A phenylalanine on a strand of the target sits at the heart of this site, offering a binder both an aromatic ring to lean on and a backbone edge to pair with. The target is a glycosyltransferase 2-like domain-containing protein from Lentilactobacillus kisonensis, possibly just one domain of it.

Target sequence: MQILAQFPISAYTDRKQVEAFTMTNSPLVTISIPAYNLGTYLQKTLQSIFEQTYQNFEIILVDDASTDSTAGTIREAAQKDDRIRAHYYEKHEGVSKARNFAIDNAKGDIIVFVTAMICWLRITLK

The starting design is an 86-residue minibinder: MKKLFIFINKGKEIDEELIELAEERGADAVVINIDKEKGKITVAAHLGDNITVKKDSDDTVIIETEEDGEELTIEIEYDEDYEEYQ

Structure prediction before any mutation:
């Protein structure tokens, strides 16, 4: 099943926005990762994101009250790279709440929502 | 600029709640759905004007603007063996 549609990457929506975008051609991408009991998958997903050639990103990691090592992995990653913004729930709230948190806090106009089961994510802007 | 949400999800069918979330937020949406059992990537979109989405290969999705000719290429690889070692 395919549905084709369009949206500009770094689009210009009006005259004021056109001037702002012509001064930059490397838009900030927010990568949202809701996390619940991901074990070792989270480390691999993060590694693949950092190995991309496109480096103008931030990561919003929301720990949804994991009971395994997931929160510790998030804490360690956030200490190593300022582009990681971590949030920890006290109780399991569900993926929808974690996604809404990312939307409310994203600094990028492009938000990529991923699962931690992806071991390779490559974003290229040309 | 209107925000663009790109969802990279795993499942047998497109989760329409994701499209509804984008509509609620006034954003365009691209949903990239990975069906591991069938080895398929399905792309669905709810977009305004000016964005073309196409699948370049089994693991690559291209998002292209008609006005600027800029392309955002998303290349995805998933590890089918992860659940065996949890």
């Amino acid at each position: 099943m395919q549905i084709l549609a369009q949206f500009p990457i770094s689009a210009y929506t009006d005259r004021k926005q056109v001037e702002a975008f012509t001064m930059t051609n490397s838009p900030l991408v927010t990568i949202s990762i809701p996390a619940y009991n991901l074990g070792t998958y989270l480390q691999k997903t993060l590694q693949s994101i950092f190995e991309q050639t496109y480096q103008n990103f931030e990561i919003i990691l929301v720990d949804d009250a994991s009971t395994d090592s997931t929160a510790g992995t998030i804490r360690e990653a956030a200490q190593k790279d300022d582009r990681i913004r971590a949030h920890y729930y006290e109780k399991h709230e569900g993926v929808s709440k974690a996604r809404n948190f990312a939307i409310d806090n994203a600094k990028g106009d492009i938000i990529v929502f991923v699962t931690a089961m992806i071991c390779w994510l490559r974003i290229t802007l040309k | 600029m209107k925000k663009l949400f790109i969802f990279i999800n795993k499942g047998k069918e497109i989760d329409e709640e994701l499209i509804e979330l984008a509509e609620e937020r006034g954003a365009d949406a691209v949903v990239i759905n990975i069906d591991k059992e069938k080895g398929k990537i399905t792309v669905a979109a709810h977009l305004g004007d000016n964005i073309t989405v196409k699948k370049d290969s089994d693991d690559t999705v291209i998002i292209e603007t008609e006005e600027d000719g800029e392309e955002l290429t998303i290349e995805i690889e998933y590890d089918e063996d992860y659940e065996e070692y949890q």

All structures and binding outcomes described here are computed predictions, not measurements.

At the start, binder strand 1 pairs with the target from Asp109 to that phenylalanine, Phe113, while binder strand 6 runs along target Cys119 to Lys126. Binder helix 1 rests on target Ile103, and the binder's tail reaches target Tyr41 and Met117. Edits always refer to binder residues, and each mutant is made from and compared with the current lead, initially the starting design.

Asp49Glu + Ile51Val ranks about level with the starting design, which stays the current lead. Neither loop position 49 nor position 51 on strand 4 holds a steady target contact before or after. The pose shifts, but both edits preserve side-chain chemistry, which may be why they matter so little.

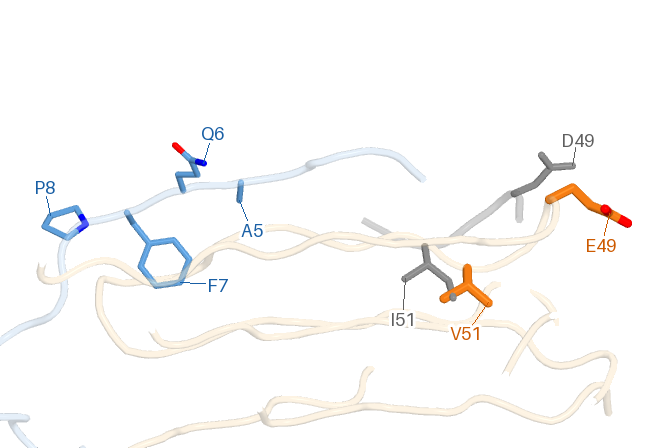
Asp49Glu and Ile51Val with target Ala5 to Pro8, showing old side chains in gray, new ones in orange and target residues in blue. Here and below, any dashes link polar atoms that lie close in one sampled model; only those that persist from model to model count as bonds in the text.

Ile6Trp + Ala45Ile + Glu84Leu is predicted to weaken binding. On strand 1, tryptophan keeps the isoleucine's backbone bonds to target Ile111 and Phe113 and its contact with Val112. Ile45 on strand 3 pairs with target Gln2, and Leu84 in the tail meets target Thr45 and Val114. The pose shifts, perhaps to accommodate the larger side chains, and the added contacts bring no net benefit.

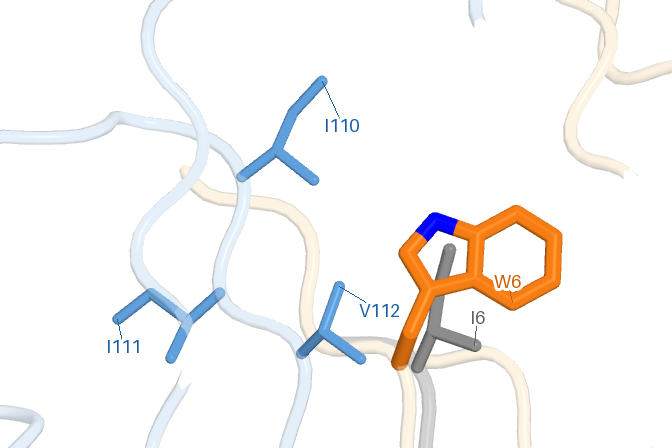
Ile6Trp beside target Ile110, Ile111 and Val112.

With Glu70Gln + Glu84Asp, the modelled interface improves, and this mutant becomes the current lead. Position 70 on strand 6 only grazes the target in either form. Glu84 had no steady partner, whereas the shorter aspartate lies against target Thr115 and Ala116 and hydrogen-bonds to the latter's backbone. That fit plausibly helps, though the two edits are not tested separately.

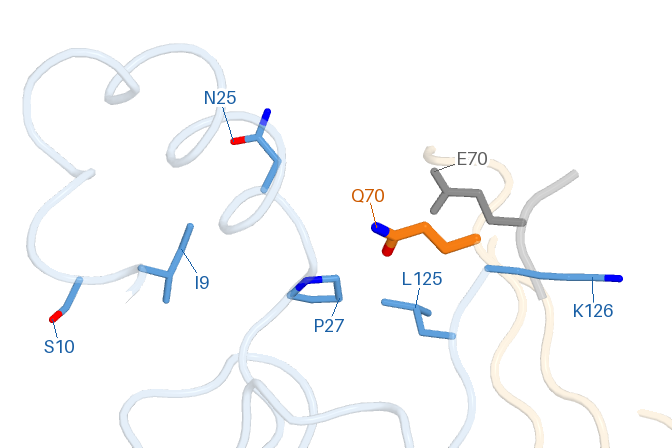
Glu70Gln with target residues including Asn25, Leu125 and Lys126.

Leu21Tyr + Asp84Phe + Tyr85Leu scores below the current lead. Tyr21 on helix 1 adds a hydrogen bond to target Asn100, while binder Arg25 loses its own. Phe84 cannot make the aspartate's bond to target Ala116. Next door in the tail, Leu85 touches only target Leu38, where tyrosine spanned Pro34 to Tyr36, Gly94 and Val95. Any of these losses could contribute.

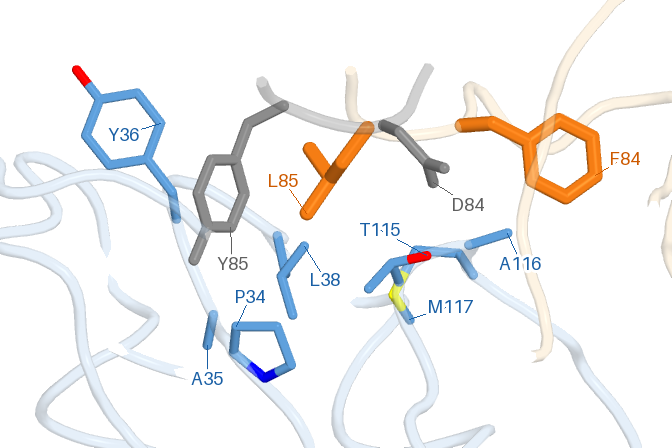
Asp84Phe and Tyr85Leu with target Pro34 to Tyr36, Leu38 and Thr115 to Met117.

Asn9Gln + Thr65Asp ranks higher, and both edits are carried forward. Position 9 on strand 1 gives up its hydrogen bond to target Thr115, and position 65 on strand 5 has no steady contact either way, so local contacts do not explain the gain. It may be indirect: binder Leu72 now meets target Ile123, and binder Tyr85 hydrogen-bonds to target Asp64.

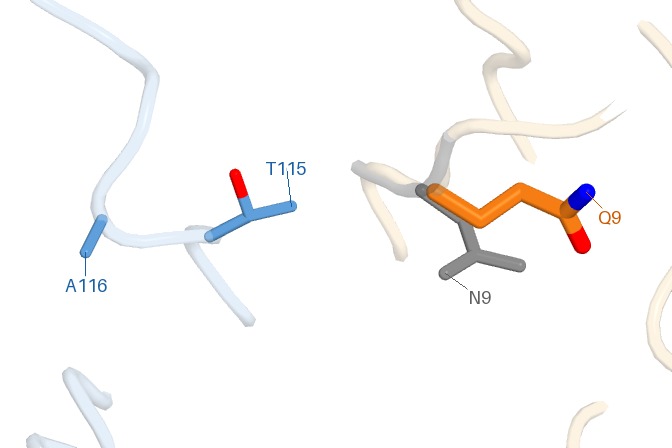
Asn9Gln near target Thr115 and Ala116.

Predicted binding is essentially unchanged by Lys10Arg + Glu75Asp, which is not kept.

Wait—

Lys10Arg + Glu75Asp: on strand 1, arginine loses the lysine's contact with target Met117. On strand 6, Asp75 trades backbone pairing with target Arg122 for a salt bridge to it, so gains and losses may cancel.

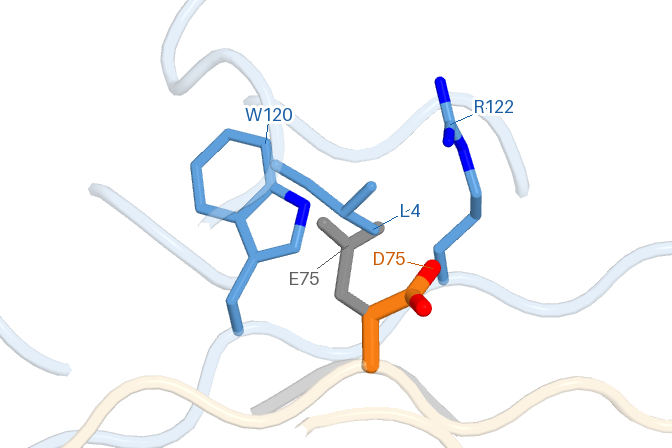
Glu75Asp with target Leu4, Trp120 and Arg122.

Ile34Phe + Ile74Phe + Tyr82Glu scores on a par with the current lead, which stands. In a shifted pose, Phe34 on strand 2 has no lasting contact, while Phe74 on strand 6 reaches target Val112 and Ile123. In the tail, Glu82 keeps target Tyr41 but loses Ala116 and Met117. New hydrophobic packing in one place may offset its loss in another.

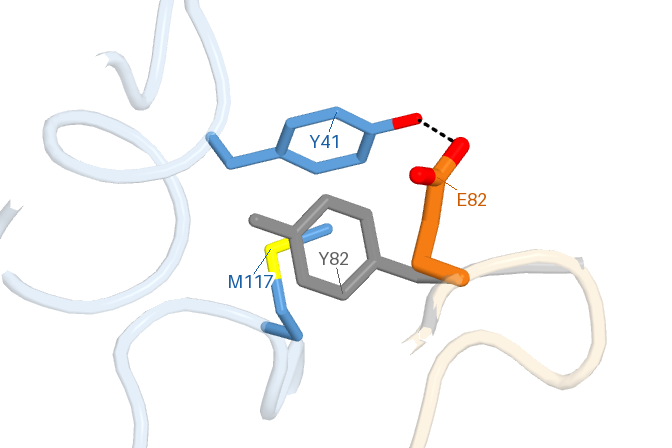
Tyr82Glu with target Tyr41 and Met117, the old binder overlaid on the new pose.

Ile6Ala + Gln86Glu is predicted to diminish binding. Alanine retains the strand pairing and still touches target Val112, but offers much less hydrophobic surface. At the binder's tip, Glu86 loses the backbone bond to target Val95, and neighbouring Tyr85 lets go of target Asp64 as the pose shifts. A looser strand or a displaced tail could each be responsible.

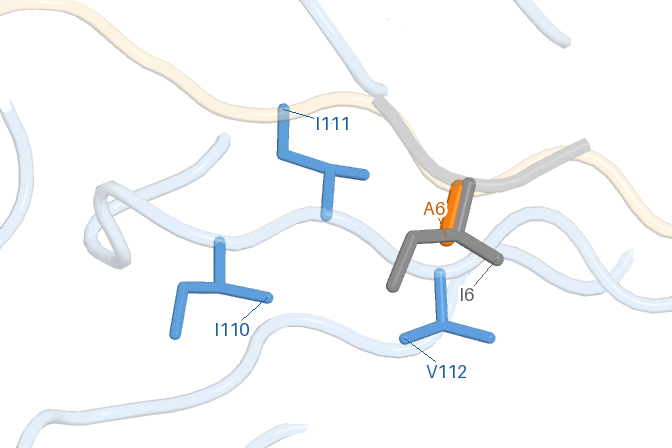
Ile6Ala against target Ile110 to Val112.

Phe7Leu + Glu75His ranks lower. Leu7 on strand 1 still contacts target Phe113, and His75 still pairs with the backbone of target Arg122, so the direct contacts reveal little. Losing an aromatic partner for the phenylalanine, or a negative charge near the arginine, may matter. Binder Ile8 and Ile76 also come away from target Ile118.

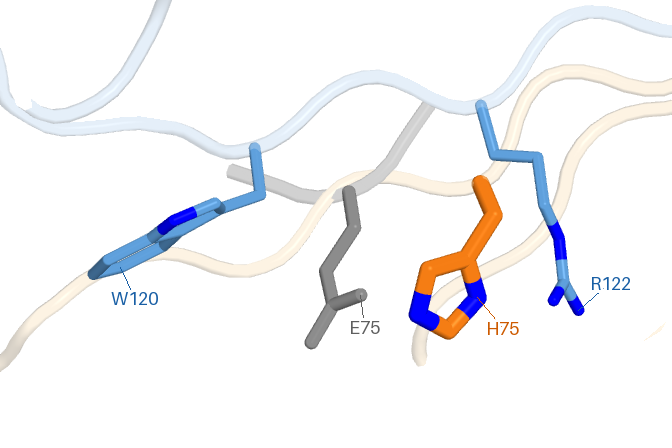
Glu75His beside target Trp120 and Arg122.

Phe5Glu + Glu71His makes no appreciable difference to the ranking and is not adopted. Glu5 on strand 1 stays against target Phe113 but loses Ile103 and Ile111. His71 on strand 6 keeps its backbone bond to target Lys126 without the salt bridge. Neither the broader packing nor that charge pair appears essential here.

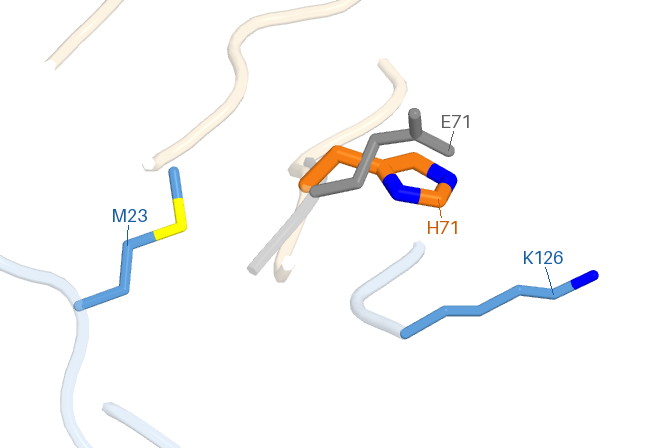
Glu71His with target Met23 and Lys126, the old binder overlaid on the new pose.

Lys10Gln + Thr73Tyr + Tyr78Phe is predicted to strengthen binding and becomes the current lead. Tyr73 on strand 6 keeps the backbone pairing with target Thr124 and adds contact with Lys126, whose long aliphatic stem suits an aromatic ring. Gln10 leaves target Met117, and loop residue 78 remains marginal. Binder Asp28 and Asn50 also engage target Phe21, so the benefit may have several sources.

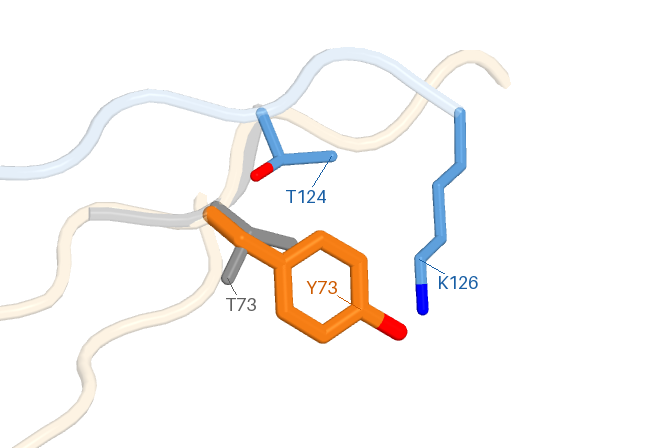
Thr73Tyr with target Thr124 and Lys126, the old binder overlaid on the new pose.

With Ile6Leu + Gly69Gln, the modelled interface deteriorates sharply. Leucine makes the same contacts as isoleucine, and position 69 on strand 6 still only brushes target Lys126. Yet the pose shifts, and binder Tyr82 and Asp84 lose contacts with target Ala116. Isoleucine's preference for strands or glycine's backbone freedom may matter, but the local contacts cannot tell.

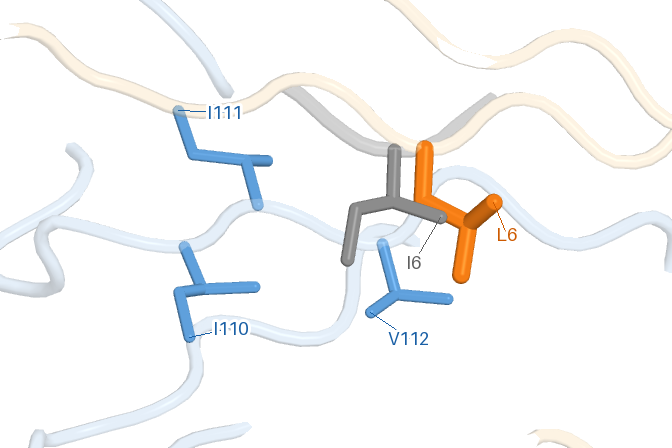
Ile6Leu alongside target Ile110 to Val112.

Arg25Gln + Glu67Gln ranks about the same, leaving the current lead in place. Gln25 on helix 1 stays on target Ile103 but gives up the hydrogen bond to Asn100 and the salt bridge to Asp104. Loop position 67 hardly reaches target Thr22 either way. The arginine's polar contacts seem dispensable, perhaps because water competes for them.

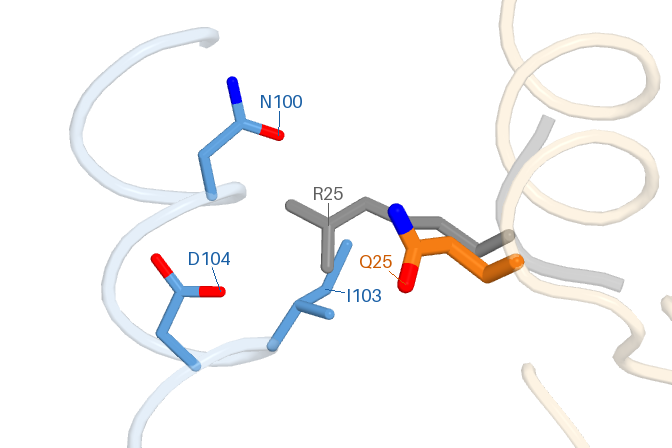
Arg25Gln facing target Asn100, Ile103 and Asp104.

Asp65Tyr + Glu71Val + Phe78Lys scores below the current lead. In that lead, Asp65 hydrogen-bonds to the backbone of target Met23, a contact tyrosine does not keep. Val71 loses the pairing with target Lys126, while Lys78 gains target Trp120. The pose shifts and binder contacts with target Ala20 and Phe21 fall away, suggesting a poorer hold on that loop.

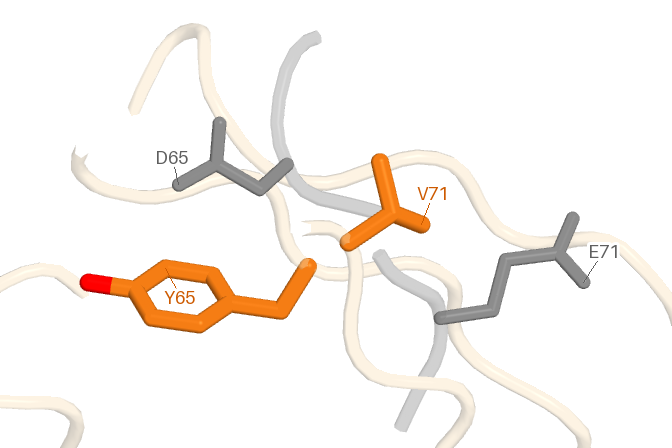
Asp65Tyr and Glu71Val, the old binder overlaid on the new pose, with no target residue close enough to draw.

Lys2Ala + Ile6Leu + Ile8Leu ranks far lower. Lys2, just before strand 1, lay along target Glu19 to Phe21, whereas alanine meets Ile111 instead. Both strand 1 leucines keep their backbone bonds, and Leu8 adds target Val114 and Ile118, but the pose shifts and binder Lys3 loses its salt bridge to target Asp109. A second large drop involving Ile6Leu casts suspicion on that edit without isolating it.

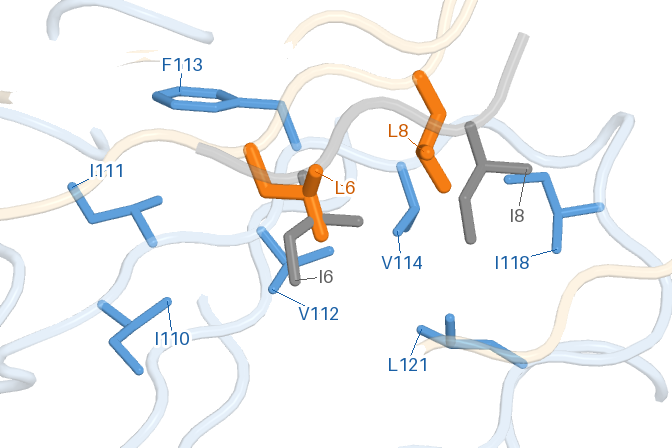
Ile6Leu and Ile8Leu with target Ile110 to Val114, Ile118 and Leu121.

Ile6Val + Asp28Ser is expected to weaken binding. Valine preserves isoleucine's branching near the backbone and its contacts, but is a carbon smaller. Ser28 on strand 2 scarcely reaches target Phe21, and in the shifted pose binder Asn50 loses its bond to that residue too. The cost could come from reduced bulk at position 6 or from loosening at the target loop.

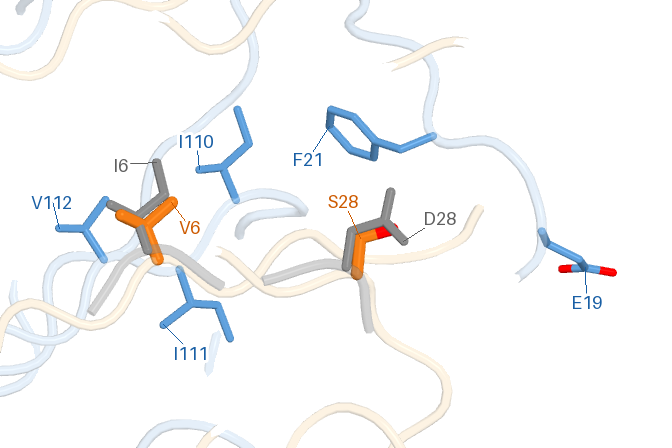
Ile6Val and Asp28Ser with target Glu19, Phe21 and Ile110 to Val112.

Leu72Gln + Tyr82Leu scores far below the current lead, and the binder takes a different pose. Leu72 on strand 6 sat against target Ile110 and Ile123, a hydrophobic surface ill suited to glutamine, which meets Leu125 instead. Tyr82 covered target Leu38, Tyr41, Ala116 and Met117, while leucine merely skims Ile118. Removing both anchors together probably unseats the binder.

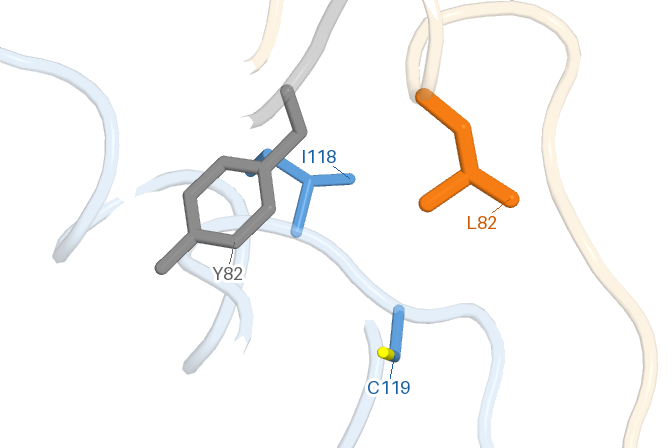
Tyr82Leu with target Ile118 and Cys119, the old binder overlaid on the new pose.

Lys3Asn + Lys55Arg is predicted to diminish binding. Asn3 on strand 1 keeps the hydrogen bond to the backbone of target Gly108, but the shorter, neutral side chain loses the packing and salt bridge with Asp109. Position 55 on strand 4 has no steady contact in either form, making position 3 the likelier cause.

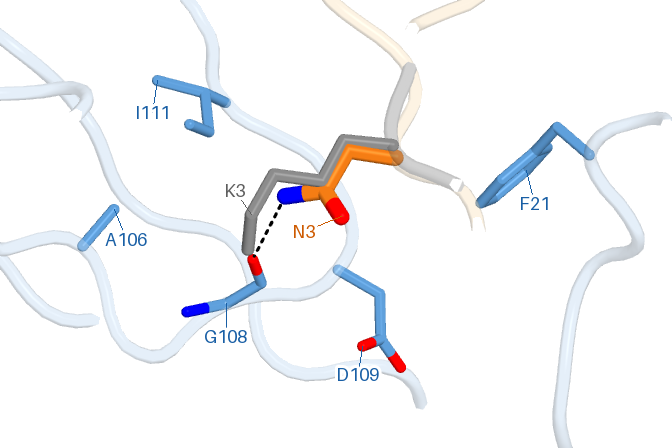
Lys3Asn with target residues including Gly108 and Asp109.

The best design overall carries Asn9Gln + Lys10Gln + Thr65Asp + Glu70Gln + Thr73Tyr + Tyr78Phe + Glu84Asp. It ranks far higher than the starting design, and its interface is predicted with confidence.

Final sequence: MKKLFIFIQQGKEIDEELIELAEERGADAVVINIDKEKGKITVAAHLGDNITVKKDSDDTVIIEDEEDGQELYIEIEFDEDYEDYQ

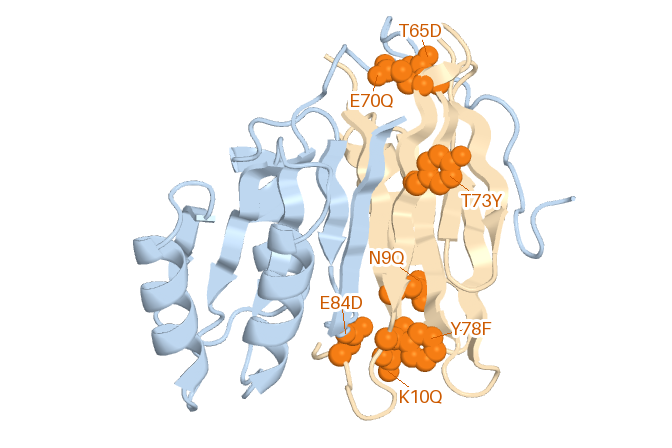
The final complex, with the target in pale blue, the binder in pale orange and side chains that differ from the start as orange spheres.

The predictions favor a binder that pairs its backbone with two target strands, through binder positions 4, 6 and 8 along target Asp109 to Phe113, and binder positions 71, 73, 75 and 77 along target Trp120 to Lys126. On binder strand 1, the preferred set is lysine at 3 for target Asp109, isoleucine at 6 against target Val112 and phenylalanine at 7 on target Phe113. On strand 6, it is a hydrophobic residue at 72 for target Ile110 and Ile123, with tyrosine at 73 against target Lys126.

Beyond the strands, the models favor tyrosines at binder positions 82 and 85, spreading over the patches around target Tyr41 and Tyr36. They also favor short aspartates at 84, 65 and 28, meeting target loops at Ala116, Met23 and Phe21 respectively. Binder positions 5 and 25 appear more forgiving.

The predictions argue against shrinking the tail tyrosines, making position 72 polar, removing the charge at 3 or putting bulky rings at 65 and 84. Above all, they argue against replacing Ile6: every mutant that does so shifts the pose and ranks lower, even with the local contacts intact. Because the edits always come in groups, each of these preferences remains an inference.